# Fitting a minibinder to a MarR family regulator

A phenylalanine on one of the target's helices offers its ring to the hydrophobic end of a small helical binder. Around it lie other nonpolar side chains, several charged residues and a proline-rich C-terminal tail. The target is a MarR family DNA-binding transcriptional regulator from the Terrabacteria group, and its partner is a 64-residue minibinder. All structures and binding outcomes described here are computed predictions, not measurements.

Target sequence: MTQQDPRTQQDPRMQQAPRMDSPLQQMRWIGWAQRKAAEEWVRERDLSQEQAFVLGYLQRSPGAIQRDIADITRTSAASVSSLLQGLERRGLVERRAEPGNARTKRVHATDAGVALIAGFEDAMIALDDELLAPLDPGERATLQALLQKVTAELPPPTR

Starting binder: MKISELKTPKEAIDAFLKSGGSEEAFAEFIKAYRNMKADPDSGMTEKDAREFQAIILGFQYLLF

Here is the predicted structure of the unmutated complex.
Amino acid sequence: MTQQDPRTQQDPRMQQAPRMDSPLQQMRWIGWAQRKAAEEWVRERDLSQEQAFVLGYLQRSPGAIQRDIADITRTSAASVSSLLQGLERRGLVERRAEPGNARTKRVHATDAGVALIAGFEDAMIALDDELLAPLDPGERATLQALLQKVTAELPPPTR
Amino acid sequence: MKISELKTPKEAIDAFLKSGGSEEAFAEFIKAYRNMKADPDSGMTEKDAREFQAIILGFQYLLF
């Protein structure tokens, strides 16, 4: 949409076209790069994104019960049971009886499960550093301040 | 007490993980991260900042 003439400028569809080189379009491009890297990282490990999330959650909250997992993933008990069954078949999680209460099973990521998702956060952080590498520390601070100013009035990011 | 009003990285992370990850708790968690990163007295280490980022990225790219 870089070619404009008087008739193109008067076309309602073309007059409203977003600039392809605008800062917001470039931020969308950066967001796409981050999301694509996350999707690829997970796909290379034969995990769904939800499975990868649950493994990371269990690493930080070992011994969660299924209700805890259903709450944080915003999904049904049946969906959580199916997801955990898939992870359990691969030896990535296990369920342990709670001491003194054999009916309550607590879910743990196994060493294999933790190892499988190890490095996701480091990979995403390294990508951030790589994307910002052309900027010196002062330029990074300026970018941070400008983006904080823009985002201050935005609603919180949600699903 | 809102997550964004907590004083240390550990308190904010623990509170968020116990919250069930509601949209309101996630917004408060992001605010807590911003506040502590801007406050030299918060005690936020580079490791703490990476933990915040890891949780935020996990929610944004693996769950949301």

That phenylalanine is F53. Binder F59, L62 and L63 meet it from helix 3, which also forms salt bridges from R50 to target D122 and from E51 to target R60. The binder's helix 2 and terminal F64 lie against the target's tail, P156 to R159. Each variant is made from, and compared with, the current lead, the best design up to that point.

## Variant 1: S22Q

S22Q, in the binder loop before helix 2, leaves predicted binding about the same. Serine only grazes target R74, and the longer glutamine does no more. Binder L57 picks up a contact with target I125, to no evident benefit. The starting design remains the current lead.

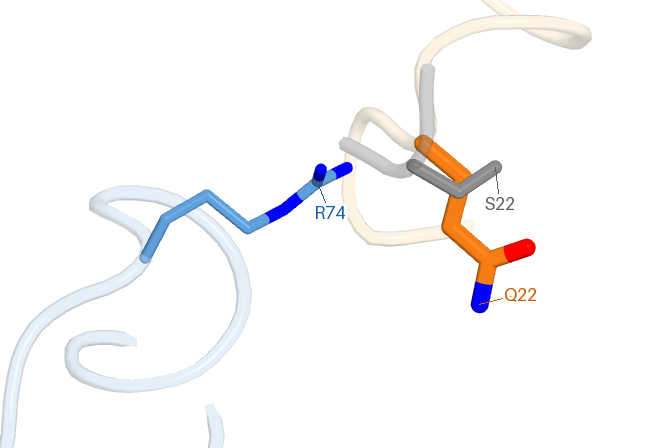
S22Q beside target R74, with the old side chain in gray, the new one in orange and target residues in blue. Here and below, any dashes link polar atoms that lie close in one sampled model; a bond that most other predictions lack is treated as absent in the text.

## Variant 2: R50A

R50A, in helix 3, makes little difference to predicted binding. The salt bridge to target D122 disappears and alanine finds no lasting partner, while binder L17 gains packing on target Y57. The ion pair may be worth little once the cost of taking its charges out of water is paid. The edit is not kept.

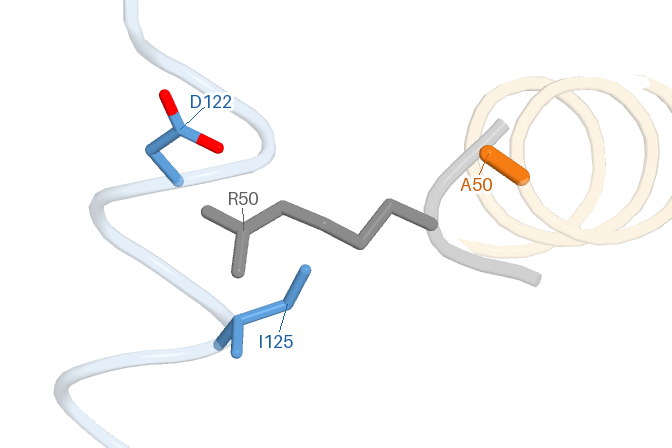
R50A with target D122 and I125.

## Variant 3: F59W

With F59W in helix 3, predicted binding holds steady. Tryptophan rests on target F53 and I72, just as phenylalanine does. In this setting the larger ring seems to be accommodated without reaching anything new, and the current lead keeps F59.

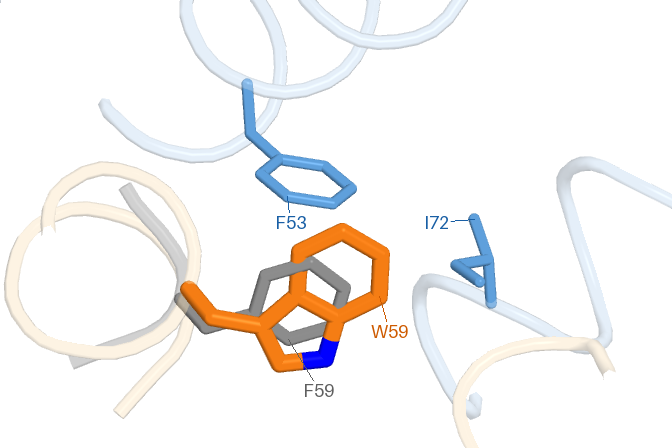
F59W with target F53 and I72.

## Variant 4: E23D

E23D, in helix 2, is predicted to boost binding greatly. Glutamate simply lies against target T158. Aspartate retains that contact and adds a salt bridge to target R74 and a hydrogen bond to the backbone of target R159.

The charge is unchanged, so the gain probably comes from geometry. Shorter by one methylene, the side chain appears to hold its carboxylate where both partners can reach it. This variant becomes the current lead.

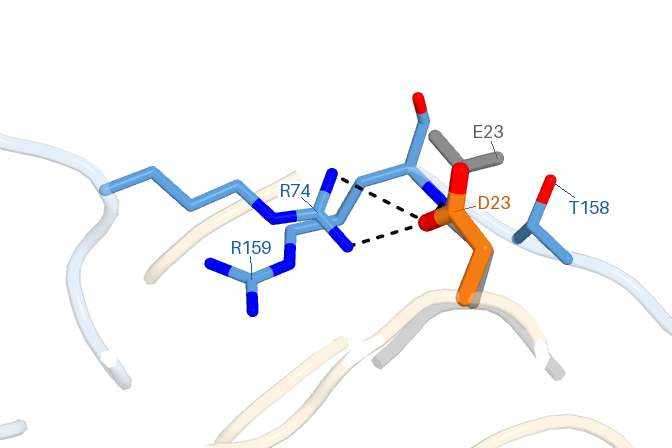
E23D with target R74, T158 and R159.

## Variant 5: G21D

G21D, in the loop before helix 2, is predicted to diminish binding. The glycine's backbone hydrogen bond to target R74 gives way to a salt bridge with target R60 and packing on target Y57 and I72. Binder R34, L57 and Y61 also gain contacts, but binder D23 loses its packing on target T158, and binder F59 parts from target I72.

A side chain here may shift the binder enough to spoil interactions worth more than those it adds. Glycine stays.

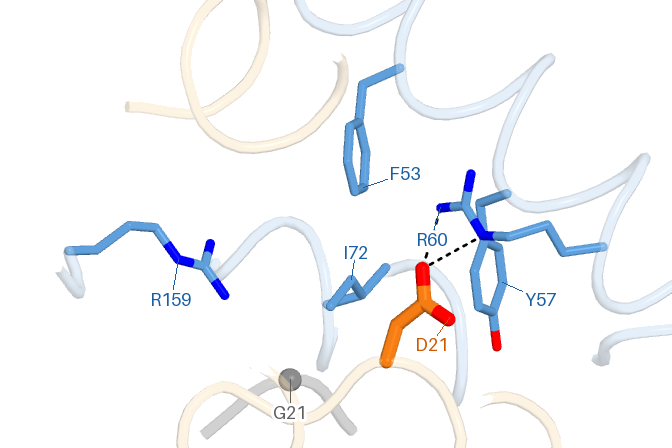
G21D with target F53, Y57, R60, I72 and R159.

## Variant 6: L62F

A boost in binding is predicted for L62F, near the end of helix 3. Leucine sits among target Q49, A52, F53 and F120. Phenylalanine keeps these neighbors and extends to target V42, which suggests that it fills a largely nonpolar pocket more completely. Binder Y61 gives up its hydrogen bonds to target Q34 and Q49, apparently an affordable loss. The current lead is now E23D/L62F.

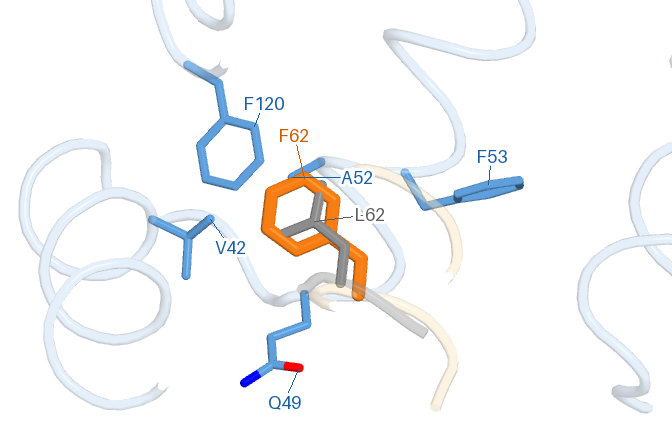
L62F with target V42, Q49, A52, F53 and F120.

## Variant 7: L17F

In helix 1, L17F is predicted to diminish binding. Leucine leans on target Y57 and R60, and phenylalanine touches both as well as target I72. No contact is lost, so the contacts do not explain the decline. The current lead retains L17.

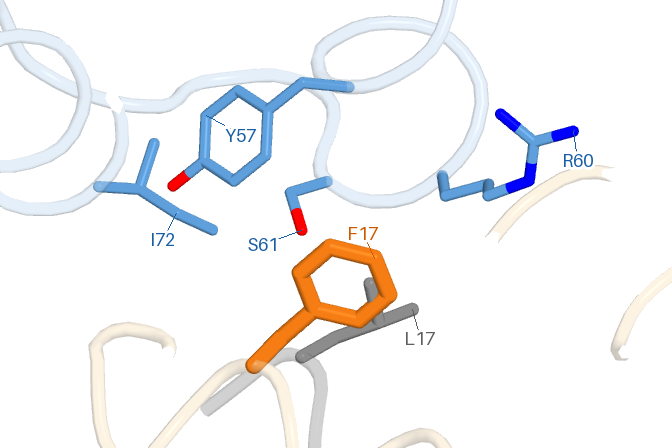
L17F with target Y57, R60, S61 and I72.

## Variant 8: F64E

F64E, at the binder's C terminus, is predicted to diminish binding sharply. The phenyl ring lies along target P157, T158 and R159, whereas glutamate makes no stable contact. Binder L63 also loses target R159. New packing of binder F26 on the tail and a restored backbone hydrogen bond from binder Y61 to target Q49 do not compensate.

Although the tail ends in arginine, it seems to need a broad packing surface here more than an opposite charge. The edit is dropped.

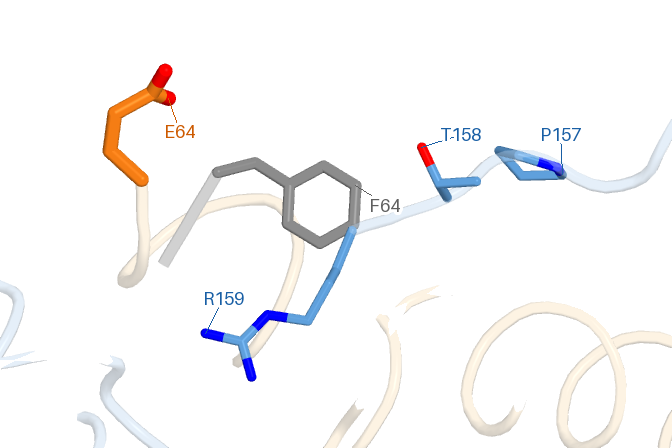
F64E with target P157, T158 and R159.

## Variant 9: Y61F

Predicted binding is essentially unchanged by Y61F in helix 3. Either ring contacts target Q34, R35, A38, F120 and M124. The tyrosine's hydrogen bond to Q34 is already absent in the current lead, which may be why the hydroxyl is dispensable. With nothing gained, Y61 stays.

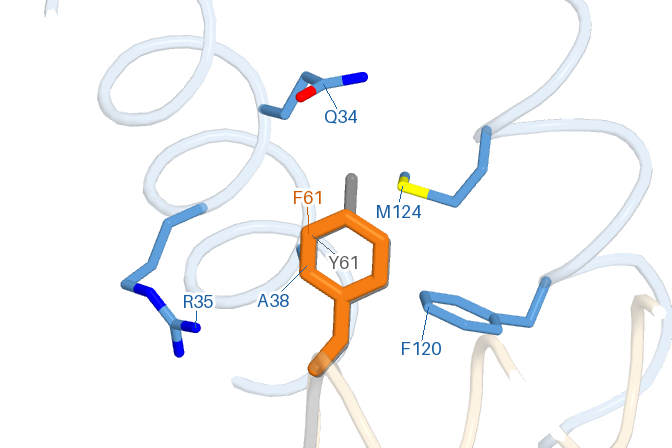
Y61F with target Q34, R35, A38, F120 and M124.

## Variant 10: G58M

G58M, within helix 3, is predicted to boost binding. Glycine scarcely reaches target F53, while methionine settles against both F53 and target G56. Binder E51 also adds packing on target R60.

Because target G56 has no side chain, it plausibly leaves a hollow that a flexible, nonpolar methionine can fill. Replacing glycine may also steady the binder's helix. The current lead becomes E23D/G58M/L62F.

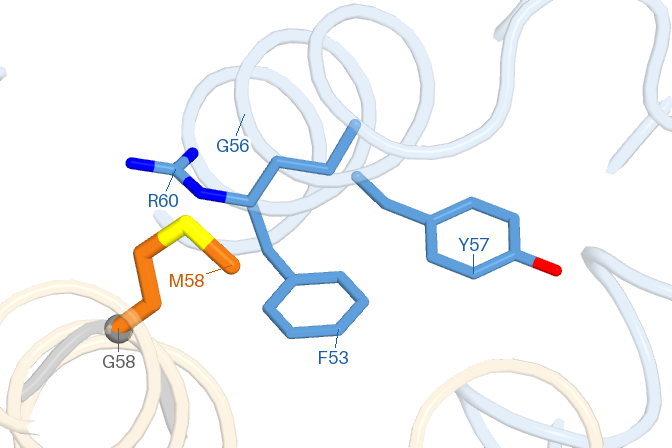
G58M with target F53, G56, Y57 and R60.

## Variant 11: G21H

The loop edit G21H is predicted to diminish binding severely. In the current lead, the glycine's backbone hydrogen bond goes to target R159. Histidine preserves it and adds contacts with target Y57 and I72. Binder L57 and M58 gain packing too, but binder L17 loses target Y57, and binder E51 no longer packs against target R60.

Both histidine and aspartate thus reach the same patch while established contacts give way. The likely problem is having a side chain here at all, whether through crowding or a change in loop shape. G21 is retained.

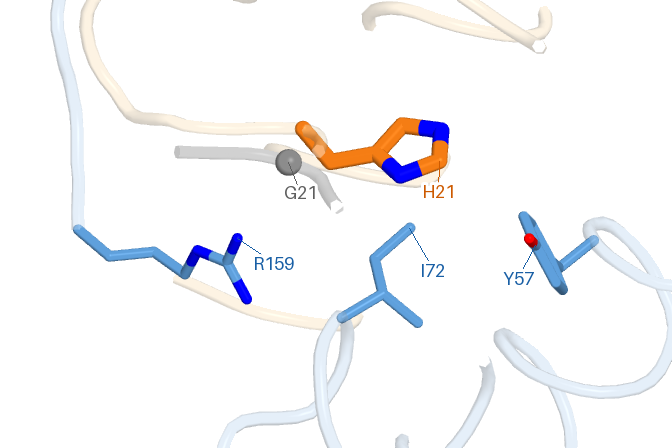
G21H with target Y57, I72 and R159.

## Variant 12: F64Y

At the C terminus, F64Y has no appreciable effect on predicted binding. Tyrosine covers target P157, T158 and R159 as phenylalanine does. Elsewhere, binder L57 gains target E121, while binder I30 and Y61 lose target P157 and R35, respectively. Set beside F64E, this suggests that the ring supplies what the tail needs. The current lead is unchanged.

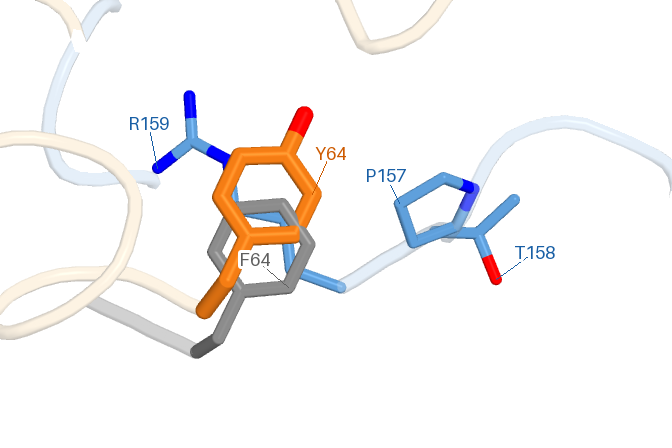
F64Y with target P157, T158 and R159.

## Variant 13: E51A

E51A, in helix 3, is predicted to diminish binding. Glutamate both packs against target R60 and forms a salt bridge with it, and alanine does neither. The contrast with R50A suggests that neighboring salt bridges can differ in value, though this edit cannot separate the role of charge from that of packing. E51 stays.

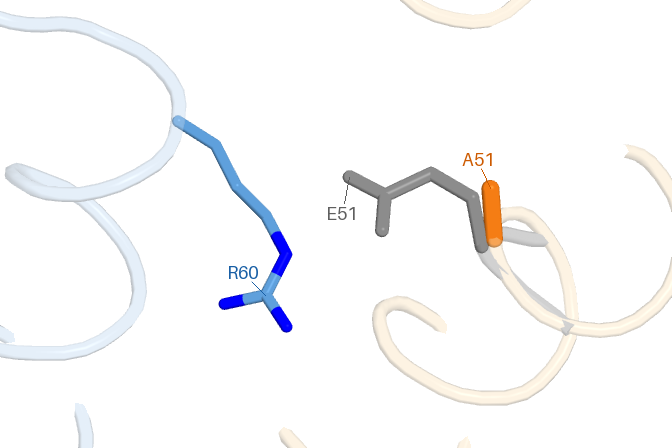
E51A with target R60.

## Variant 14: F59W

Made on the E23D/G58M/L62F background, F59W is predicted to diminish binding. Both rings again contact target F53 and I72. Binder D23 gains a salt bridge to target R159 and binder L57 meets target E121, but packing is lost between binder L17 and target Y57 and between binder E51 and target R60.

The same edit is neutral in the starting design. With binder M58 and F62 now gathered around target F53, there may be less room for tryptophan, although no variant isolates the cause. The edit is set aside.

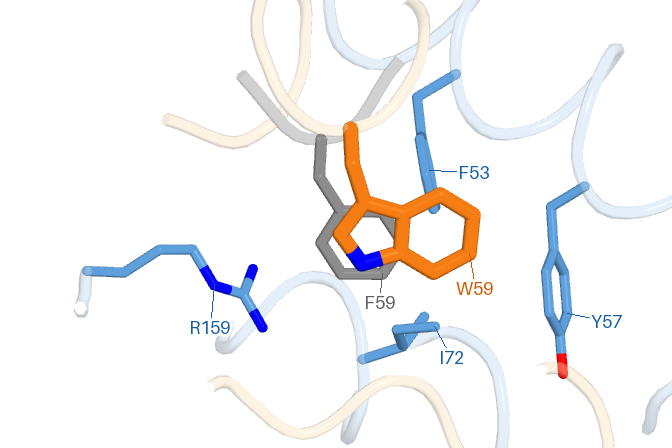
F59W with target F53, Y57, I72 and R159.

## Variant 15: F59A

Trimming the same helix 3 position with F59A is predicted to diminish binding greatly. Alanine loses target I72 and only brushes target F53. Binder L57 gains target E121, but binder G21 loses its hydrogen bond to target R159, and binder F64 slips off target P157. The phenyl ring therefore appears to help seat the binder beyond its own patch. The current lead keeps F59.

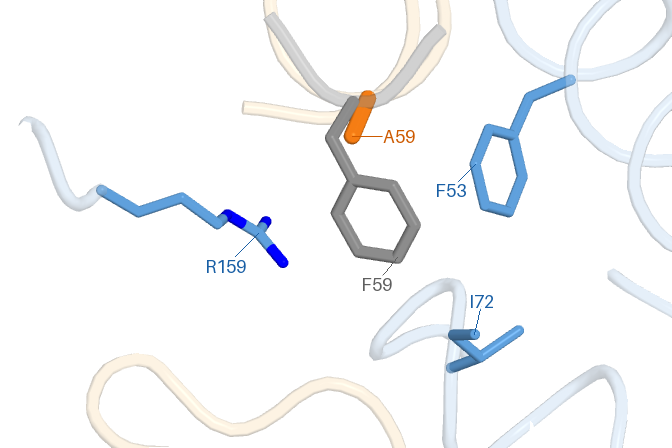
F59A with target F53, I72 and R159.

## Variant 16: F62Y

F62Y, near the end of helix 3, is predicted to diminish binding. Tyrosine has the same target neighbors as phenylalanine, namely V42, Q49, A52, F53 and F120, so the contacts alone give no reason. One possibility is that the hydroxyl enters a snug, largely nonpolar pocket without finding a hydrogen-bond partner. F62 remains.

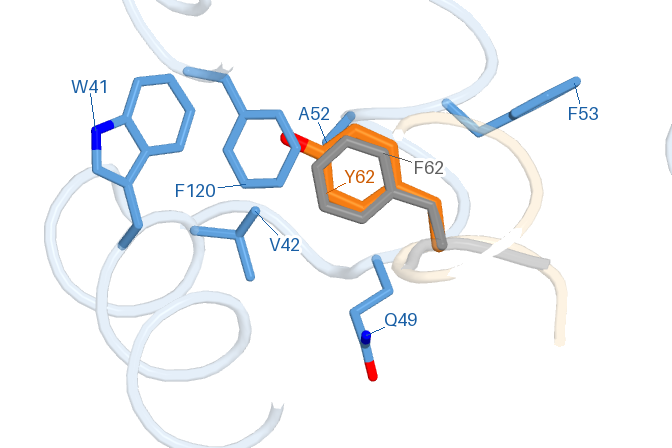
F62Y with target W41, V42, Q49, A52, F53 and F120.

## The final design: E23D/G58M/L62F

The best design overall is variant 10, which carries E23D/G58M/L62F. It is predicted to bind far better than the starting design, and its interface is modelled with confidence.

Final binder: MKISELKTPKEAIDAFLKSGGSDEAFAEFIKAYRNMKADPDSGMTEKDAREFQAIILMFQYFLF

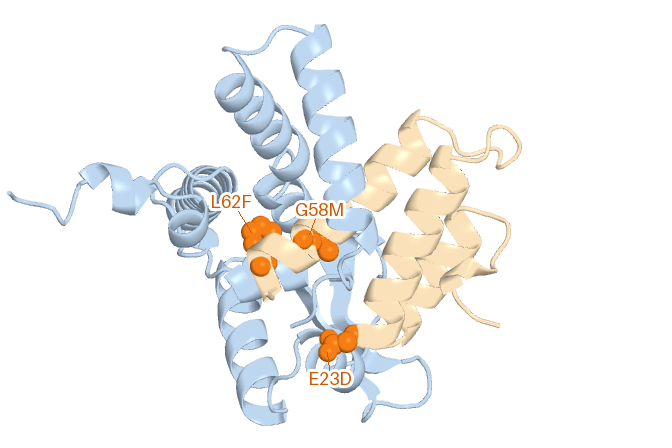
The final complex, with the target in pale blue, the binder in pale orange and the side chains from E23D/G58M/L62F as orange spheres.

## What this target wants from a binder

The predictions favor a closely fitted nonpolar cluster around target F53. On the binder, that means methionine at 58 to cover target G56, phenylalanine at 59 to span target F53 and I72, and phenylalanine at 62 to reach target V42 and F120. Phenylalanine and tyrosine serve about equally at binder position 61, and also at 64, where a ring lies along the target's tail.

Among polar contacts, they favor acidic side chains placed to meet the target's arginines: a short aspartate at binder position 23 for R74, and glutamate at 51 for R60. Binder positions 22 and 50 appear more permissive, at least for the edits tried.

The predictions argue against replacing the binder's loop glycine at 21, enlarging leucine 17 to phenylalanine, adding a hydroxyl at 62 or trading the ring at 64 for an acid. At 59, alanine appears too small, and tryptophan too large in the final setting. Extra contacts alone are a poor guide, since several edits add them and still diminish predicted binding.